A phenylalanine in a loop, just past a strand bearing tyrosine and methionine, marks the site addressed here on an Immunity protein 35 domain-containing protein from Bacteroides fragilis. The binder is an antibody Fv. All structures and binding effects below are inferred by computation, and none is measured.

Target sequence: METKHLSAKEAMELAVQKREKELSLDVIMESIRERALNGFDYWMTFGVVTEKEEKFLRDNRYRISRFGNGCVQVYWKPKQA

Starting Fv: VH: QVQLQQSGADLVRPGASVKLSCTASGFTFTEYDMHWVKQRPEQGLEWIGRIDPEDGVTKYAPKFQDKATLTADTSSNTAYLQLSSLTSEDTAVYYCGRDLPFDSWGQGTTLTVSS VL: DIVMTQSQKLMSTSVGDRVSITCKASQIVKNQLAWYQQKPGQSPKPLIYLASNRHTGVPDRFTGSGSGTDFTLTINNVQSDDLADYFCLQDYQYPLTFGAGTKLELK

Predicted complex (target, then binder):
């Protein structure tokens, strides 16, 4: 069975594309702050929220929903069982 | 399948009150804010307000603060819009919609206020 | 209140054309802008959210662009099924506000 070949250049280009979409934690937290100050209970993005950032948010009692279209929603409602 | 089923058309007299309903299915009702919108041909779409069904907390557009009351009944998965002191300006189609930004809409309820 | 202005109330087009519908916010709404389609006798249907992201099932010929205050919905290769009213909505701050709509009709 032949596996699909990926060149080192192609792998580097994929890594660069991923990094360009990654949101910093500072941007995420500032976005959440702005939404909360405007009275909303959630924030949505099509930017990349990394696994480390997701864990940080969950550890701080945020709820995270990920959708198949690449959308991520972050909620800070007080009650979710 | 997400569905929002609204109550049927209503004809009411000026000065009365009316309560319109929006029954949800296909999703966990308490996880999403429910919104209400008024539509008239010359004024387009106007956001009335929203309610969080879990705790009953509401937000209203200032124009509707003294006109509209939003409630929700989690036992029946139903959101309600009550309109008071009806006038001809309240004649419109009213929509309910789930969570921002209206990823699901009810079919609309036509309210006619006529003397 | 943030006023959403769709300066074109009526646009006439032909099947196969490319059409651009604009929406301008009276103040910055960042990317918190959605587009809806409404056909006569029907409730609105979602097209675009967060300025440029198509809702599930929306054809690729619908594209959204813009940020801040100036937004555009572009329909490539217009079909007769696309003849409808199109509304923008800002959800950047309360109260939520809609544009007055743009009707797309066939020449």
């Amino acid at each position: 069975m032949e596996t699909k070949h990926l060149s080192a250049k192609e792998a580097m280009e994929l890594a660069v594309q991923k990094r360009e979409k990654e949101l910093s934690l500072d941007v995420i937290m500032e976005s959440i702050r702005e939404r909360a100050l405007n009275g909303f209970d959630y924030w949505m993005t099509f930017g990349v929220v990394t696994e480390k950032e997701e864990k940080f948010l969950r550890d701080n009692r945020y709820r995270i929903s990920r959708f198949g279209n690449g959308c991520v929603q972050v909620y800070w409602k007080p009650k979710q069982a | 399948q997400v569905q929002l089923q609204q109550s049927g058309a209503d004809l009411v007299r000026p000065g009365a009150s009316v309560k319109l309903s929006c029954t949800a299915s296909g999703f966990t009702f308490t996880e999403y804010d429910m919104h209400w919108v008024k539509q008239r041909p010359e004024q387009g779409l106007e956001w009335i307000g929203r309610i969080d069904p879990e705790d009953g907390v509401t937000k209203y557009a200032p124009k509707f603060q003294d006109k509209a009351t939003l409630t929700a009944d989690t036992s029946s998965n139903t959101a309600y819009l009550q309109l008071s002191s009806l006038t001809s300006e309240d004649t419109a189609v009213y929509y309910c919609g789930r969570d921002l930004p209206f990823d699901s809409w009810g079919q609309g309820t036509t309210l006619t206020v006529s003397s | 209140d943030i006023v959403m202005t769709q300066s074109q109330k009526l646009m006439s087009t032909s099947v196969g054309d490319r059409v651009s519908i604009t929406c301008k916010a009276s103040q910055i709404v960042k990317n918190q802008l959605a587009w809806y389609q409404q056909k006569p006798g029907q409730s609105p249907k979602p097209l675009i959210y967060l300025a440029s992201n198509r809702h599930t099932g929306v054809p690729d010929r619908f594209t959204g662009s813009g940020s801040g205050t100036d937004f555009t919905l572009t329909i490539n290769n217009v079909q007769s099924d696309d003849l409808a009213d199109y509304f923008c909505l800002q959800d950047y701050q309360y109260p939520l506000t809609f544009g007055a709509g743009t009707k797309l009709e066939l020449k």

Binder residues carry H: (heavy) or L: (light) and are numbered sequentially along each chain, while target residues have no prefix. Initially the light chain covers the phenylalanine, F46, along with M44, F40 and helical E34, and the heavy chain meets Y42 and K77. Each mutant is built on and compared with the incumbent, the best design so far.

The first mutant combines L to P at position H:100, in CDR-H3, with N to H at position L:53, in CDR-L2. It ranks higher and becomes the incumbent. Proline keeps leucine's contact with Y42 and also reaches M44, while histidine rests against F46 as asparagine did. A stiffer loop or ring-to-ring packing could help, but neither mutation can be credited alone.

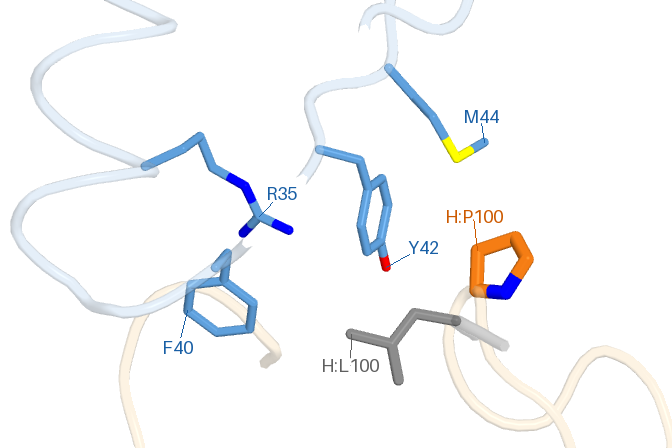
L to P at H:100 near target R35, F40, Y42 and M44, with the old side chain gray, the new one orange and the target blue. Here and below, any dashes link polar atoms that lie close in one sampled model; only those that persist from model to model count as bonds in the text.

With H to Y at position L:53, predicted binding is reduced. Both rings lie against F46, so that contact does not explain the loss. Elsewhere, H:R50 now sits near the like-charged K77, a possible source of repulsion.

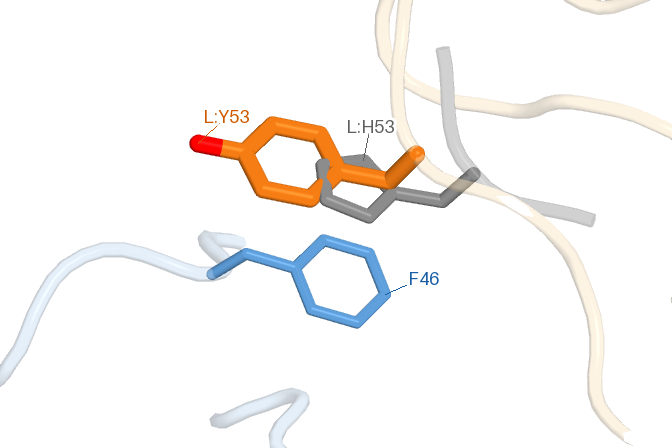
H to Y at L:53 beside target F46.

D to Y at position H:52, in CDR-H2, together with Y to M at position L:94, in CDR-L3, leaves predicted binding essentially unchanged, and the incumbent stays. The aspartate formed a salt bridge with K77 but lay near acidic D41. Tyrosine instead packs against K77 and P78 and hydrogen-bonds to the P78 backbone. Methionine retains F40 but not G39. H:D55 also loses K77, and L:D91 replaces H:D99 as the hydrogen-bond partner of Y42 and gains a salt bridge to R35. Gains and losses may cancel.

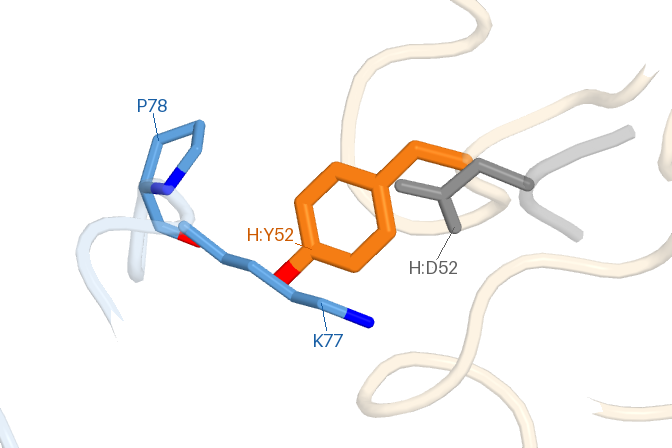
D to Y at H:52 with target K77 and P78.

The mutant with L to A at position L:50 is predicted to bind far worse. Leucine in this CDR-L2 position covers M44 and F46, and with alanine no reliable complex emerges. A methyl group is probably too small to bury this hydrophobic patch.

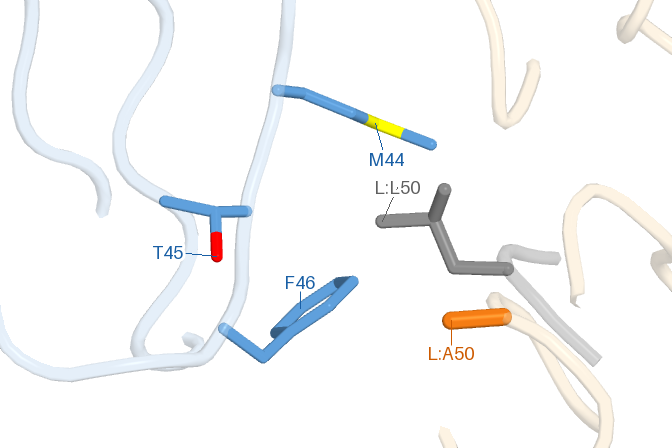
L to A at L:50 facing target M44, T45 and F46.

Pairing Y to I at position L:92 with Y to V at position L:94 gives a mutant that ranks far lower. In the incumbent, L:Y92 lies along E34 and hydrogen-bonds to it, with a backbone hydrogen bond to N38, while L:Y94 covers G39 and F40. The mutant cannot be placed with confidence. Its shorter, branched side chains may fit poorly, though their effects are not separable.

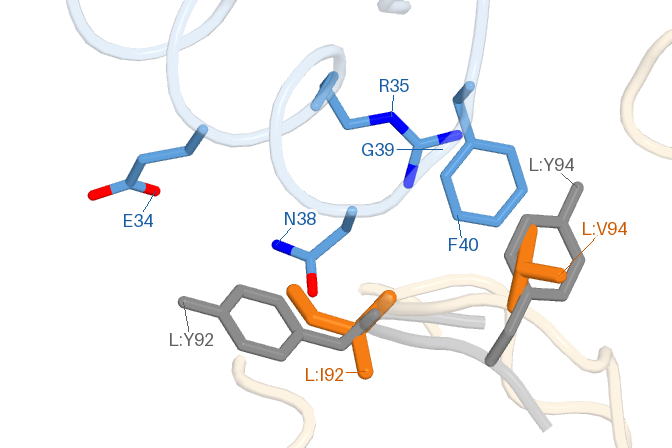
Y to I at L:92 and Y to V at L:94 near target E34, R35, N38, G39 and F40.

R to K at position H:50 and D to G at position H:55, both in CDR-H2, rank about level with the incumbent and are not kept. Arginine only grazes G39, and lysine only grazes D41. Glycine gives up the salt bridge to K77, but H:D33 forms one and H:D52 packs against that lysine, suggesting that neighbors can compensate.

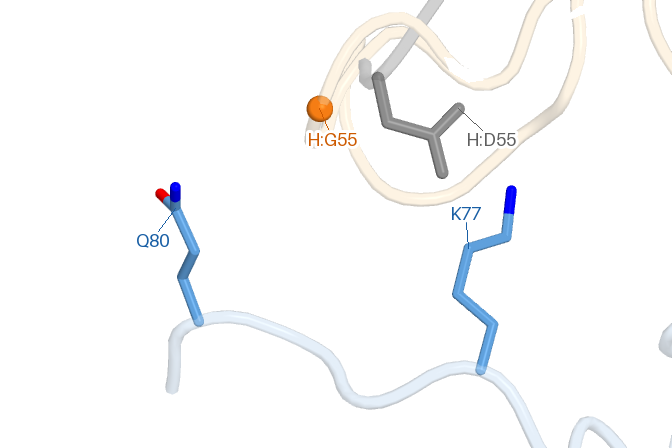
D to G at H:55 with target K77 and Q80.

With Y to H at position L:94, predicted binding is improved, and this mutant becomes the incumbent. Histidine preserves the packing against G39 and F40 and adds a hydrogen bond to the N38 backbone. That bond plausibly accounts for the gain, which comes even though H:P100 loses contact with Y42.

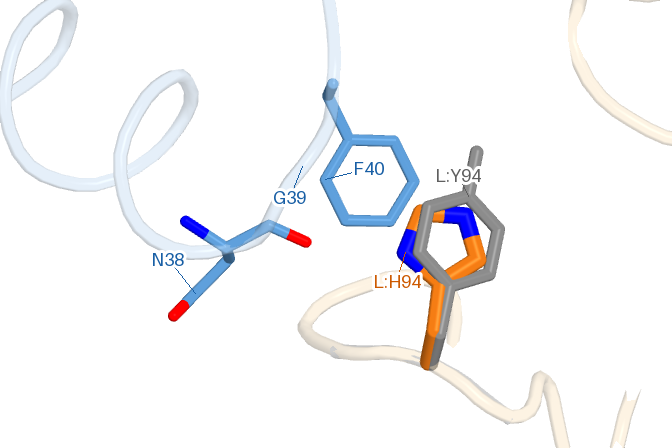
Y to H at L:94 beside target N38, G39 and F40.

Y to T at framework position L:49, combined with H to I at position L:94, underperforms by a wide margin in silico. Threonine still touches M44 and F46 but lacks tyrosine's hydrogen bond to N69. Isoleucine still touches G39 and F40 but cannot bond to the N38 backbone. H:D55 also loses K77. New contacts with Y42 and R35 apparently do not offset these polar losses.

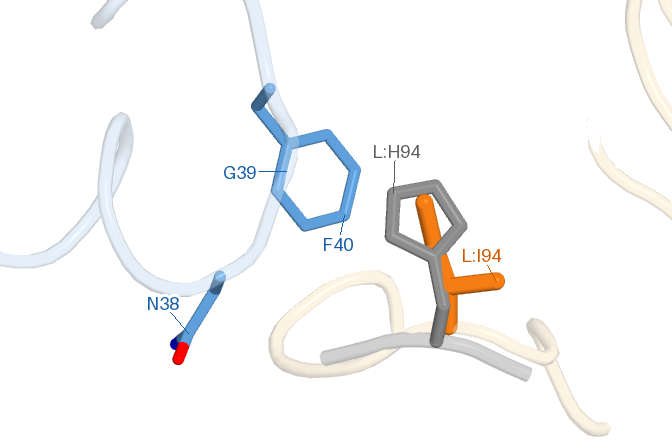
H to I at L:94 beside target N38, G39 and F40.

The mutant carrying T to I at position H:30, in CDR-H1, and H to F at position L:53 ranks far lower. Threonine has no stable target contact, and isoleucine merely brushes K79. Phenylalanine packs against F46 as histidine does, while H:E54 loses its hydrogen bond to the Q80 backbone. These modest shifts do not readily explain so large a drop.

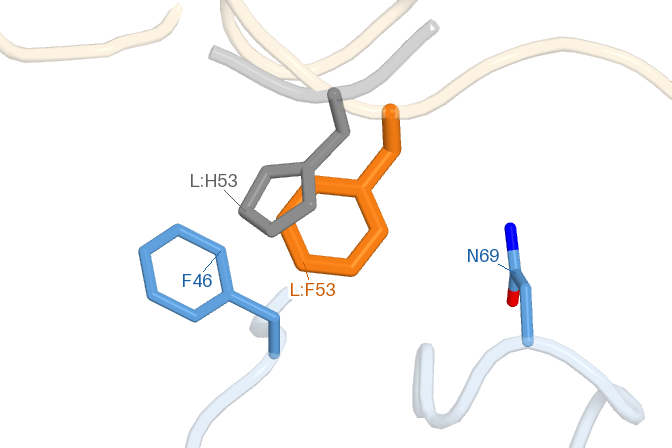
H to F at L:53 near target F46 and N69.

D to A at position H:55 with Y to V at position L:92 is predicted to bind much worse. The mutations remove the groups that engage K77 and E34, respectively, and no dependable binding mode remains. Because glycine at H:55 is tolerated in another pairing, the missing tyrosine is the likelier cause.

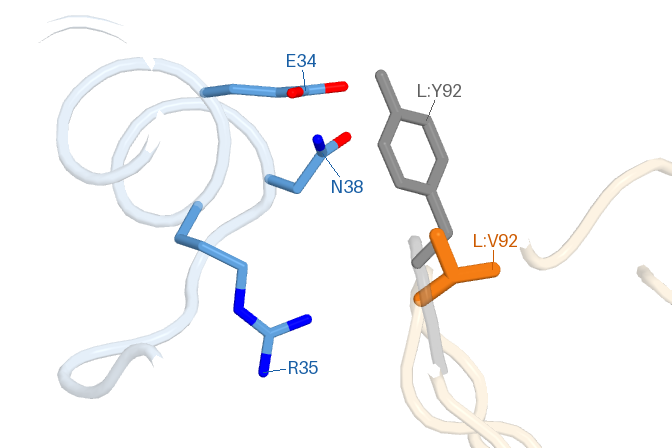
Y to V at L:92 near target E34, R35 and N38.

D to E at position H:52 underperforms in silico. Glutamate remains near D41 but loses the salt bridge to K77. H:D55 loses its bridge too, and H:E54 its bond to Q80. The longer acid seems to disturb the loop's contacts without supplying the replacements that tyrosine offers here.

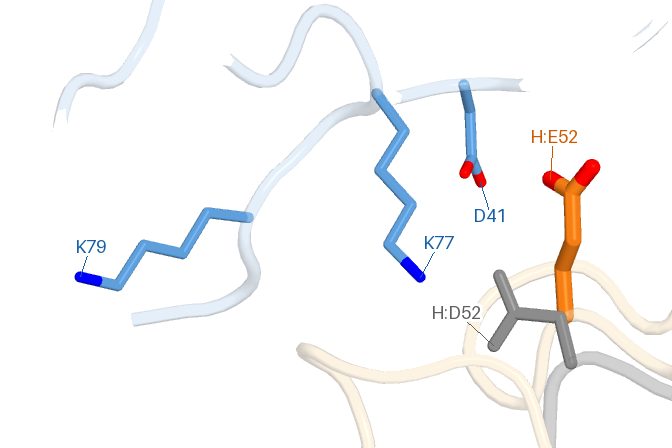
D to E at H:52 among target D41, K77 and K79.

When H to Y at position L:53 accompanies L to Q at position L:96, predicted binding is sharply reduced. The original residues pack against F46 and F40, respectively, and the mutant has no trustworthy docked structure. Tyrosine alone carries a smaller penalty, so putting a polar amide in CDR-L3 against F40 probably adds to the loss.

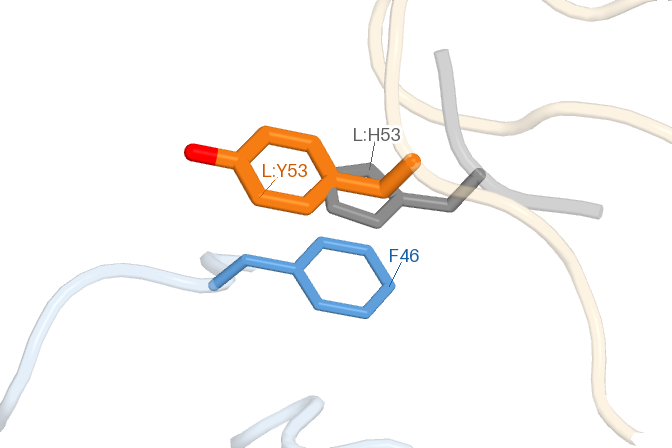
H to Y at L:53 next to target F46.

H to M at position L:53 ranks far lower. Histidine's contact with F46 gives way to an uncertain placement of the whole Fv. Considered with tyrosine and phenylalanine, this suggests that a compact, polar ring suits the position better than a larger or more hydrophobic side chain.

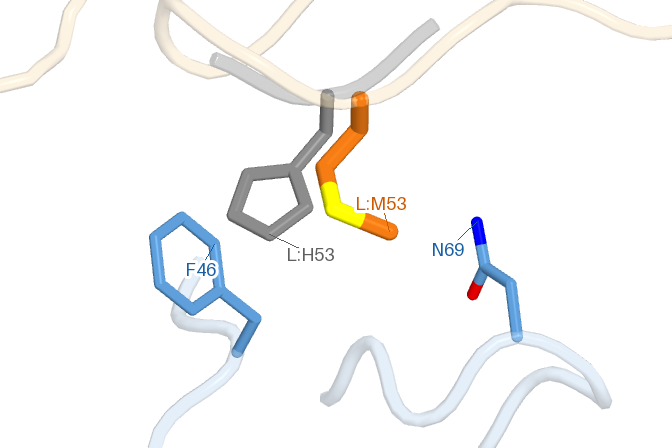
H to M at L:53 near target F46 and N69.

Y to Q at position L:92 greatly reduces predicted binding. Glutamine retains the hydrogen bonds to E34 and N38 but no longer packs against E34. Heavy-chain contacts around K77 also rearrange, and H:D99 loses its bond to Y42. Hydrogen bonding alone appears insufficient at L:92.

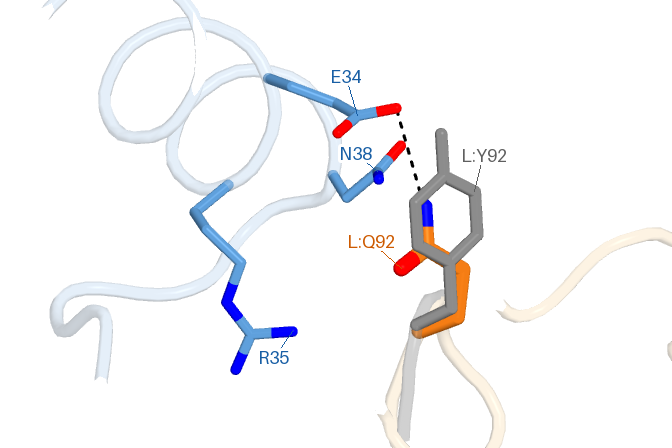
Y to Q at L:92 with target E34, R35 and N38.

The mutant with Y to F at position L:92 is predicted to bind worse. Phenylalanine keeps the packing against E34 and the backbone bond to N38, losing only the hydrogen bond to E34. The penalty is smaller than with glutamine, implying that the ring matters most and the hydroxyl adds to it.

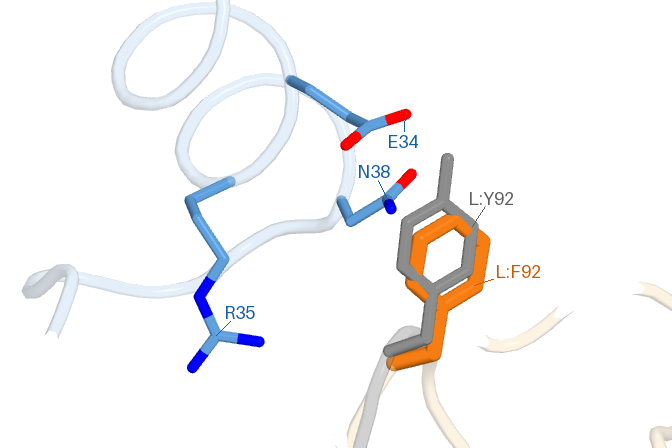
Y to F at L:92 with target E34, R35 and N38.

E to D at position H:54, in CDR-H2, outperforms the incumbent in silico and replaces it. Glutamate packs against K79 and Q80 and hydrogen-bonds to the Q80 backbone. Aspartate keeps both interactions with Q80 and lets go of K79. A shorter side chain may hold that bond with less loss of flexibility, though the contacts alone do not explain the gain.

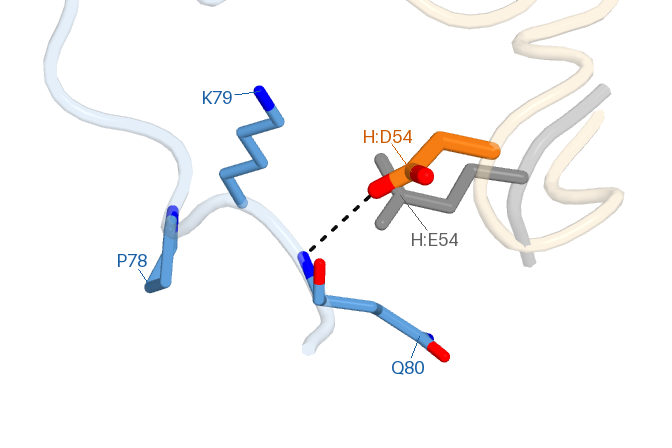
E to D at H:54 beside target P78, K79 and Q80.

With F to P at position H:102, in CDR-H3, predicted binding is about unchanged, and the incumbent is retained. Neither residue engages the target steadily. Nearby H:P100 loses contact with M44, with no evident cost.

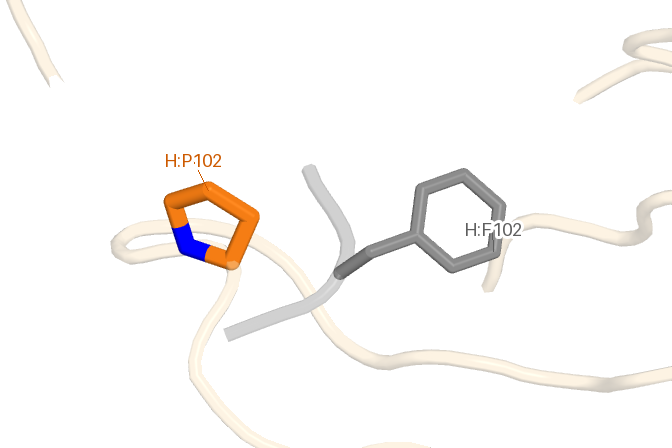
F to P at H:102, with no target residue close enough to be drawn.

The best design overall carries H:P100, H:D54, L:H53 and L:H94. It ranks far higher than the starting Fv, and its modelled interface is of moderate confidence.

Final Fv: VH: QVQLQQSGADLVRPGASVKLSCTASGFTFTEYDMHWVKQRPEQGLEWIGRIDPDDGVTKYAPKFQDKATLTADTSSNTAYLQLSSLTSEDTAVYYCGRDPPFDSWGQGTTLTVSS VL: DIVMTQSQKLMSTSVGDRVSITCKASQIVKNQLAWYQQKPGQSPKPLIYLASHRHTGVPDRFTGSGSGTDFTLTINNVQSDDLADYFCLQDYQHPLTFGAGTKLELK

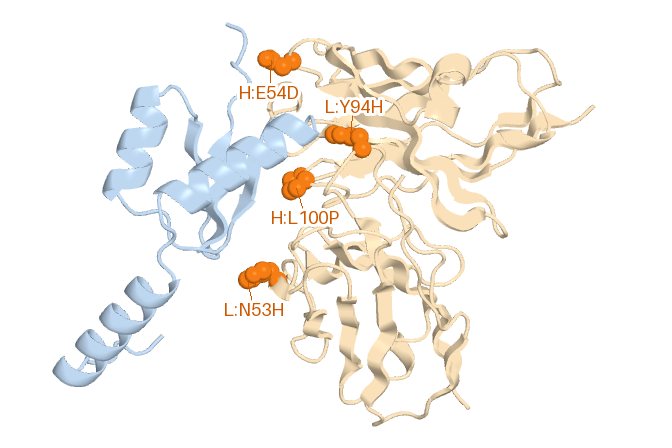
The final complex, with the target pale blue, the binder pale orange and side chains that differ from the start as orange spheres.

Against this target, the predictions favor hydrophobic cover over M44, F46 and F40, with polar groups placed precisely around it. Leucine suits L:50, and the less direct evidence of paired mutations supports L:L96 against F40 and L:Y49 reaching N69. Histidine is preferred at L:53, against F46, and at L:94, where it bonds to the N38 backbone. E34 is best served by tyrosine at L:92, which supplies both ring and hydroxyl. On the heavy chain, the favored arrangement places H:P100 against Y42 and M44 and short acids toward K77 and Q80, although individual salt bridges to K77 appear replaceable. The predictions argue against shrinking L:50, removing the ring at L:92, putting larger or more hydrophobic residues at L:53, making L:96 polar, and using glutamate in place of aspartate at H:52 or H:54.